Q: The target is the DED domain of CASP8 and FADD-like apoptosis regulator, from Pongo abelii.

Target sequence: DYRVLMAEIGEDLDKSDVSSLIFLMKDYMGRGKISKEKSFLDLVVELEKLNLVAPDQLDLLEKCLKNIHRIDLKTKIQK

Starting antibody Fv: VH: QITLKESGPTLVKPTQTLTLTCTFSGFSLSPGNGSISWIRQPPGKALEWLASINHKDRKLYNPSLKSRLTVTKDTSKNQVVLTMTNMDPVDTATYYCAREMLIGFDYWGQGTLVTVSS VL: DIQMTQSPSSLSTSVGDRVTITCRASQDIRNELAWYQQKPGKAPKLLIYDASKLLSGVASRFSGSGSGTDFTFTISSLQPEDVATYFCQQQLDYPLTFGQGTKLEIK

Modelled complex:
Amino acid sequence: DYRVLMAEIGEDLDKSDVSSLIFLMKDYMGRGKISKEKSFLDLVVELEKLNLVAPDQLDLLEKCLKNIHRIDLKTKIQK
Amino acid sequence: QITLKESGPTLVKPTQTLTLTCTFSGFSLSPGNGSISWIRQPPGKALEWLASINHKDRKLYNPSLKSRLTVTKDTSKNQVVLTMTNMDPVDTATYYCAREMLIGFDYWGQGTLVTVSS
Amino acid sequence: DIQMTQSPSSLSTSVGDRVTITCRASQDIRNELAWYQQKPGKAPKLLIYDASKLLSGVASRFSGSGSGTDFTFTISSLQPEDVATYFCQQQLDYPLTFGQGTKLEIK
Repeated sequence: DYRVLMAEIGEDLDKSDVSSLIFLMKDYMGRGKISKEKSFLDLVVELEKLNLVAPDQLDLLEKCLKNIHRIDLKTKIQK
Repeated sequence: QITLKESGPTLVKPTQTLTLTCTFSGFSLSPGNGSISWIRQPPGKALEWLASINHKDRKLYNPSLKSRLTVTKDTSKNQVVLTMTNMDPVDTATYYCAREMLIGFDYWGQGTLVTVSS
Repeated sequence: DIQMTQSPSSLSTSVGDRVTITCRASQDIRNELAWYQQKPGKAPKLLIYDASKLLSGVASRFSGSGSGTDFTFTISSLQPEDVATYFCQQQLDYPLTFGQGTKLEIK
């Protein structure tokens, strides 16, 4: 289940991870504004609004998780 | 201005341990500033990724060499250190450190040639 | 591990000519491929990421295309300063892997 997967990933990420993901996502979001205090799930909602993340479109999230060296979470998405 | 520089021995005997230091400036390892990777290039051959380390001390190693590699960092000195054990003549290569960003390896050191011979 | 195979291994051509270099991945890597330029005695320089996106400051004569397993790097009009070896690199999975390179020379 997509929503359960996002929640599980969010629980496994600390604030530093979320900050890294927000910063990295800016390369793909253009000049859009993202609050530095957003949770992972809030970030997912913003990315869904921009059509960058969807149940069948997770490649950007995979790239970012790989880049912060969370290969375990990248692999979890690929399943 | 972002720079990286490799330092360490240029000649190593077979079975010895190689220790290389990457000193970088113009950025710090922090969220969103990527990681530091070690990459080598044997003369006339393809580049080979060895290891990466990020600000959270998360380390990744090339599985083919994992038992021989250790990467560590000293954030206060902006240094990353690669240790590679049991060197062999086939390990002769130019060793680079580079910054790994989402887009790729955007800044590289000049490289240091390490020759492994008796 | 994902293997990257480049062709040709070397190429000699004239200033002004169109240059095409190909790169094949051993499995689907989507668009997660970068191209580097390496001049003799120097470190590689990143030119293209995500298969087709030019880094800021890279000349517009350079381009990349492809997805999946087959990728192409093009120099639309070769300049003398483009003499170098060019490498592709997949960014999908660790270990990150590089093509063996294409050495480009001017006749």

A: Every structure and outcome here is a prediction, and none rests on a binding measurement.

Q: Numbering each chain sequentially, what do heavy N54D and L60V, both in CDR-H2, do?

A: Computed binding goes up, and this mutant becomes the incumbent. Heavy N54 hydrogen-bonds to the backbone of target I68 and rests against H69, whereas the aspartate only grazes them. At heavy 60, the shorter valine keeps target H69 but loses I71.

The gains lie elsewhere: heavy K56 and E100 form salt bridges with target D17 and K66 respectively, and the heavy G32 backbone bonds to target S20. The interface may settle more favorably, though neither mutation can be credited alone.

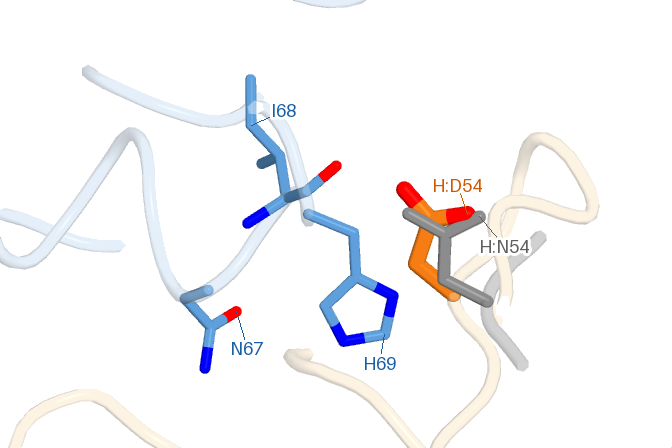
Heavy N54D beside target N67, I68 and H69, with the old side chain gray, the new one orange and target residues blue. Throughout, dashed lines are the polar contacts of just the one model drawn; the text counts only contacts that most of the models share.

Q: What about heavy V60H with light K53V in CDR-L2?

A: That mutant ranks far lower and is dropped. In the incumbent, heavy V60 lies against target H69, and light K53 just brushes target Y28. The mutant cannot be placed reliably on the target, so there are no trustworthy new contacts to explain the loss.

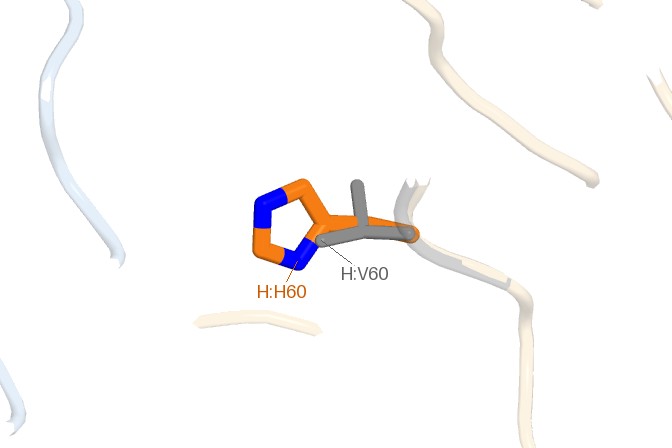
Heavy V60H, with the old binder overlaid on the new pose and no target residue near enough to draw.

Q: And heavy G34L in CDR-H1 with heavy I103K in CDR-H3?

A: The pair is predicted to be harmful, so the incumbent stays. Heavy I103 leans on target D27, and lysine turns that into a salt bridge. Heavy G34 skims target L24 and N67, while leucine finds no lasting partner. Meanwhile heavy E100 loses its salt bridge to target K66 and its backbone bond to N67. The new charge pair may not repay those losses.

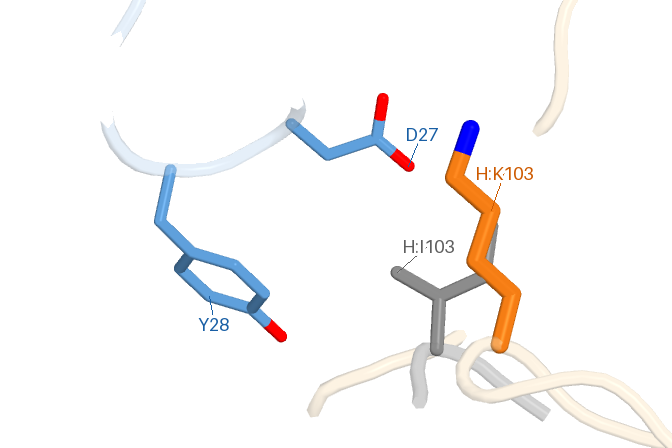
Heavy I103K with target D27 and Y28.

Q: How do heavy S52H in CDR-H2 and L102Y in CDR-H3 fare?

A: Computed binding goes down sharply, and neither is kept. Heavy S52 hardly reaches target H69, but heavy L102 nestles among target L24, Y28, K63, C64 and N67. No dependable binding arrangement emerges for the mutant. A bulkier, more polar tyrosine may not fit the leucine's niche, although the histidine could contribute.

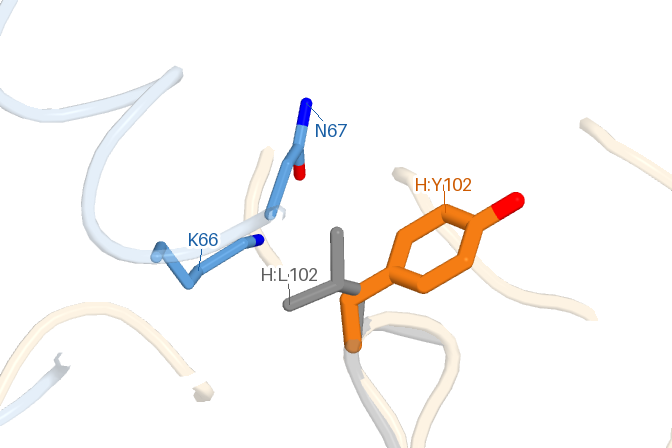
Heavy L102Y with target K66 and N67, the old binder superimposed on the new pose.

Q: On the light chain, what comes of L55A in CDR-L2 and L92Y in CDR-L3?

A: This mutant scores below the incumbent and is set aside. Light 55 has no stable target contact either way. Tyrosine at light 92 keeps the backbone hydrogen bond to target K74 and adds a bond to Q78. Heavy S35 also gains hydrogen bonds, but heavy E100 loses its salt bridge to target K66, and heavy R58 stops packing against target R70. Those losses may outweigh the additions.

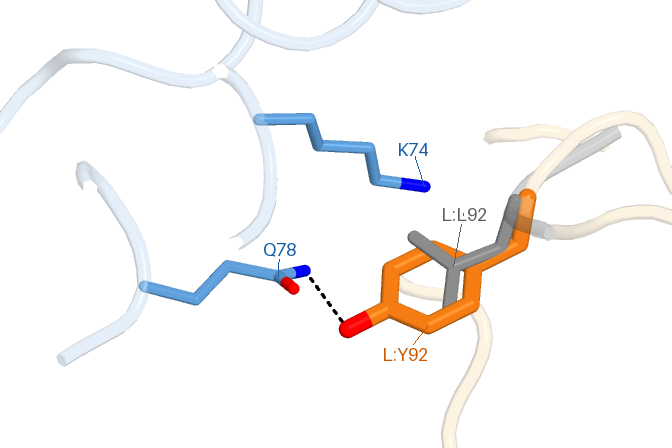
Light L92Y with target K74 and Q78.

Q: Suppose light L92Y comes with light L96D, also in CDR-L3?

A: That combination ranks higher and becomes the incumbent. Light L96 only brushes target K66, whereas aspartate forms a salt bridge with it. Heavy E100 keeps its own bridge, so the positive lysine now has an acidic partner on each chain. Light Y92 again reaches target Q78, and heavy S52 gains a hydrogen bond to target H69. Since the tyrosine also appears in a losing mutant, the aspartate is the likelier source of the gain, though it is never tested alone.

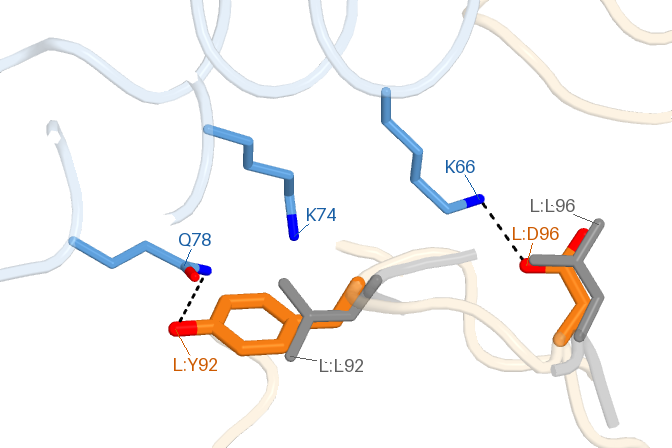
Light L92Y and L96D with target K66, K74 and Q78.

Q: What happens with heavy L102M and light D96Y?

A: They are predicted to be very harmful, and the incumbent holds. Tyrosine at light 96 replaces the salt bridge to target K66 with a hydrogen bond, and heavy E100 loses its bridge too, stripping that lysine of both acidic partners. Methionine at heavy 102 retains target L24, C64 and N67 but gives up Y28 and K63. Lost charge pairing and poorer packing could both matter.

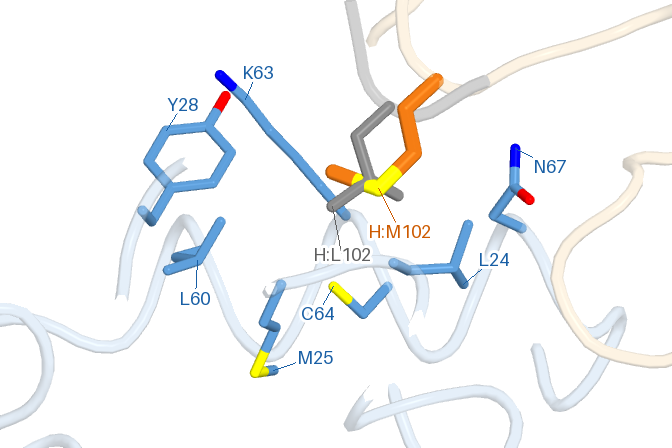
Heavy L102M among target L24, M25, Y28, L60, K63, C64 and N67.

Q: How about heavy G32L in CDR-H1 together with heavy L102Y?

A: The mutant scores far below the incumbent and is discarded. Beforehand, the heavy G32 backbone bonds to target S20 and heavy L102 occupies its niche by target L24 and Y28. Afterward, the antibody's placement is too uncertain to read. Both mutants carrying heavy L102Y behave this way, which casts suspicion on the tyrosine.

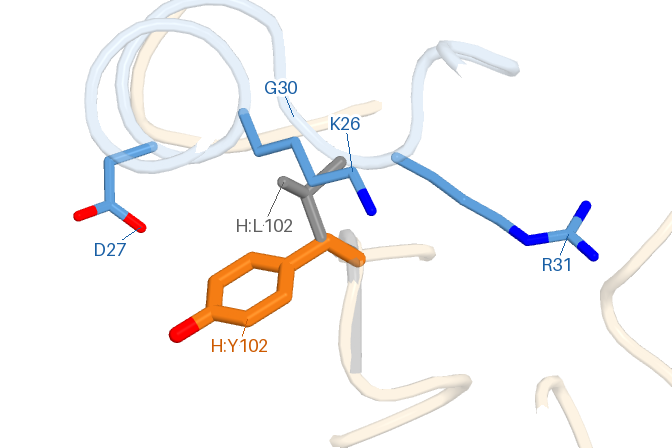
Heavy L102Y with target K26, D27, G30 and R31, the old binder overlaid on the new pose.

Q: And heavy G32L with light Y92I?

A: Computed binding goes up slightly, making this the incumbent. Heavy 32 trades its backbone bond to target S20 for packing against S19. Isoleucine at light 92 gives up target Q78 but keeps the backbone bond to K74, which needs no particular side chain.

Elsewhere, heavy M101 settles against target F23 and heavy D54 against target I68. In exchange, heavy K56 and R58 each lose a hydrogen bond, and heavy R99 nears the similarly charged target K26. This mixed trade fits a small gain. It also shows that leucine can be tolerated at heavy 32, further implicating heavy L102Y in the previous mutant.

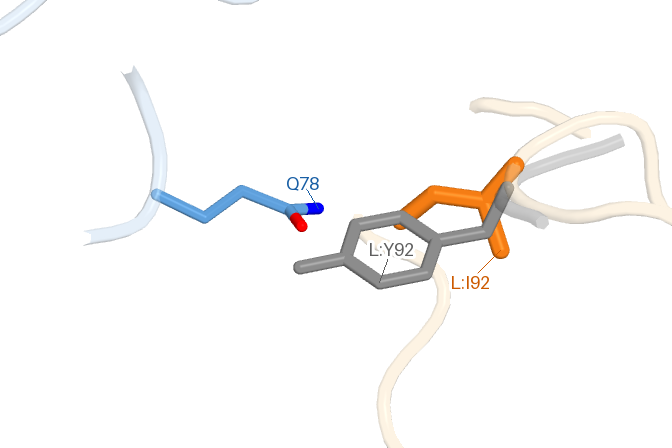
Light Y92I with target Q78.

Q: What do heavy S30T in CDR-H1 and I53S in CDR-H2 do?

A: This mutant probably ranks lower, so the incumbent remains. Heavy 30 has no persistent target contact in either form, and heavy 53 only skims target H69 in both. Heavy R58 and light Y94 actually gain hydrogen bonds to that histidine, so the contacts do not explain a decline.

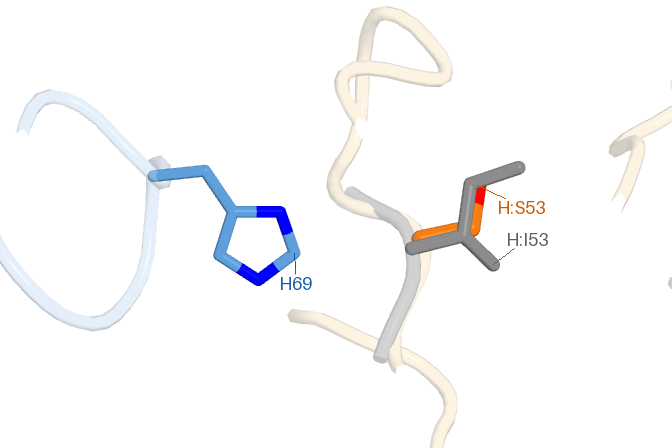
Heavy I53S with target H69.

Q: What of heavy M101V in CDR-H3 and light D50T in CDR-L2?

A: Computed binding goes down a long way, and both are rejected. Heavy M101 covers the hydrophobic target residues F23 and L24, while the shorter valine merely grazes N67. Light D50 packs against and hydrogen-bonds to target Y28 and forms a salt bridge with K63. Neutral threonine retains only a faint touch on that lysine. Either loss could be costly, and their shares cannot be separated.

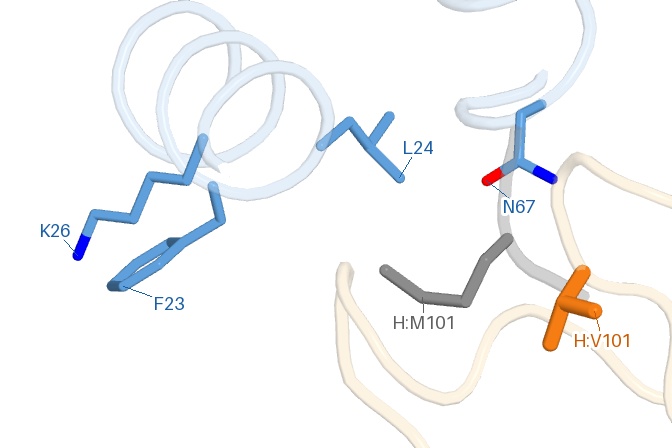
Heavy M101V with target F23, L24, K26 and N67.

Q: What if CDR-H1 takes two glycines, heavy L32G and N33G?

A: The change is predicted to be harmless, ranking about level with the incumbent, which stays. Heavy L32 rests on target S19 and heavy N33 on target F23, while the glycines scarcely reach S20 and F23. Those side chains appear dispensable, although heavy R99 also moves away from target K26, and reduced repulsion could offset the lost packing.

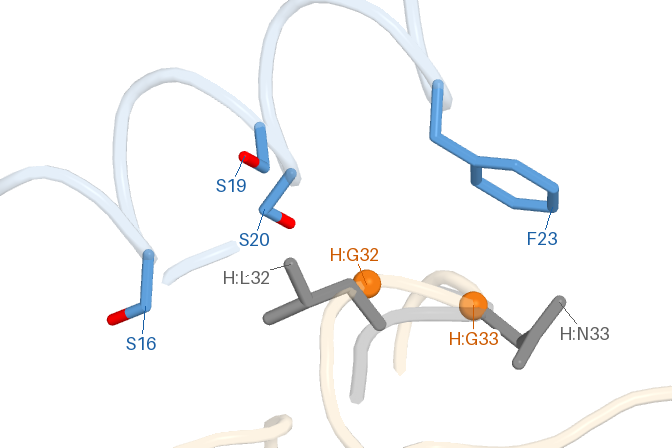
Heavy L32G and N33G with target S16, S19, S20 and F23.

Q: How does heavy V60Y do alongside light D93E in CDR-L3?

A: The mutant ranks far lower and is not kept. In the incumbent, heavy V60 touches target H69 and light D93 forms a salt bridge with target K74. The mutant has no convincing docked position. Both histidine and tyrosine at heavy 60 accompany this result, so a ring may crowd that site. However, each comes with another mutation, and glutamate's extra length could matter despite its unchanged charge.

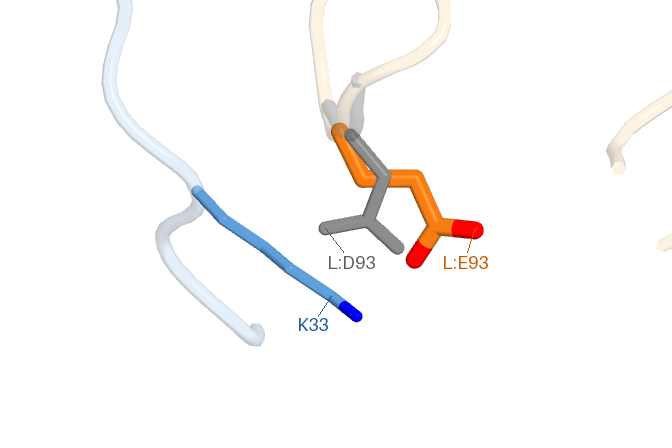
Light D93E with target K33, the old binder superimposed on the new pose.

Q: And heavy N33V with light Y94E in CDR-L3?

A: Together they score far below the incumbent, which is retained. Light Y94 spreads over target K66, H69 and I71. Glutamate gains a salt bridge to target K74 but loses H69. Valine at heavy 33 lets go of target F23, while heavy D54 and I103 lose packing against target I68 and Y28 respectively. Since glycine at heavy 33 seems tolerated, the missing aromatic ring is a plausible cause, though branched valine might also distort its loop.

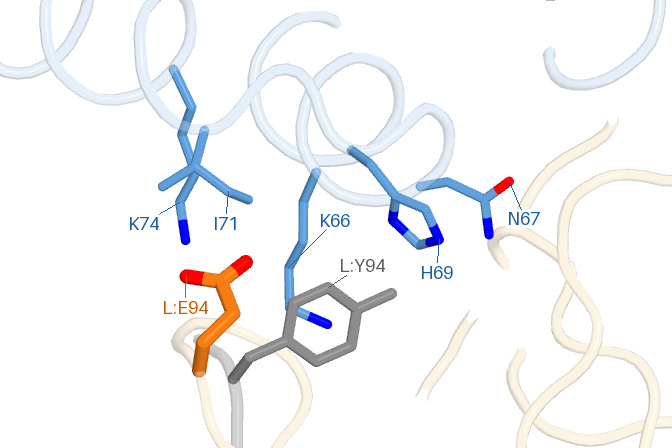
Light Y94E with target K66, N67, H69, I71 and K74.

Q: Which design comes out best overall?

A: The incumbent carrying heavy G32L, N54D and L60V with light L92I and L96D. It ranks far higher than the start, and its interface is predicted with confidence.

Final sequence: VH: QITLKESGPTLVKPTQTLTLTCTFSGFSLSPLNGSISWIRQPPGKALEWLASIDHKDRKVYNPSLKSRLTVTKDTSKNQVVLTMTNMDPVDTATYYCAREMLIGFDYWGQGTLVTVSS VL: DIQMTQSPSSLSTSVGDRVTITCRASQDIRNELAWYQQKPGKAPKLLIYDASKLLSGVASRFSGSGSGTDFTFTISSLQPEDVATYFCQQQIDYPDTFGQGTKLEIK

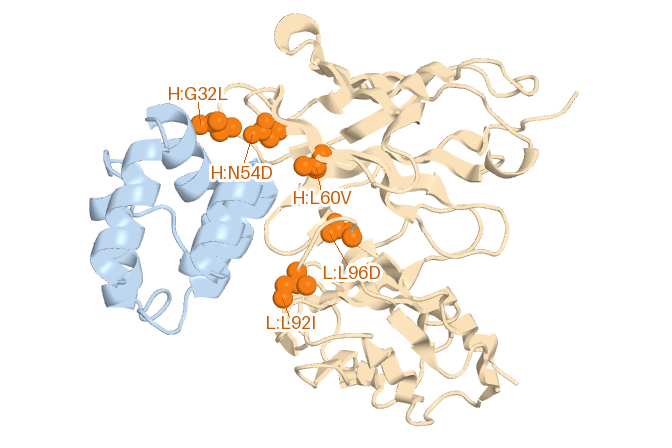
The whole final complex, with the target pale blue, the binder pale orange and side chains that differ from the start as orange spheres.

Q: What does this target want from a binder?

A: The predictions favor acidic side chains facing its lysines: heavy E100 and light D96 at target K66, light E32 and D50 at target K63, and light D93 at target K74. In the other direction, basic heavy K56 and R58 meet the target's D14 and D17 patch, and light R30 meets target E62.

They also favor hydrophobic packing from CDR-H3, with methionine at heavy 101 over target F23 and L24, and leucine at heavy 102 among target L24, Y28 and C64. Around target H69, a compact valine at heavy 60 and an aromatic tyrosine at light 94 appear suitable. Heavy 32 and light 92 seem more permissive.

Because the mutations come in pairs, the cautions are inferences. The predictions disfavor rings at heavy 60 and 102, shortening heavy 101, removing the acids at light 50 and 96, and gaining a new salt bridge at the expense of established contacts.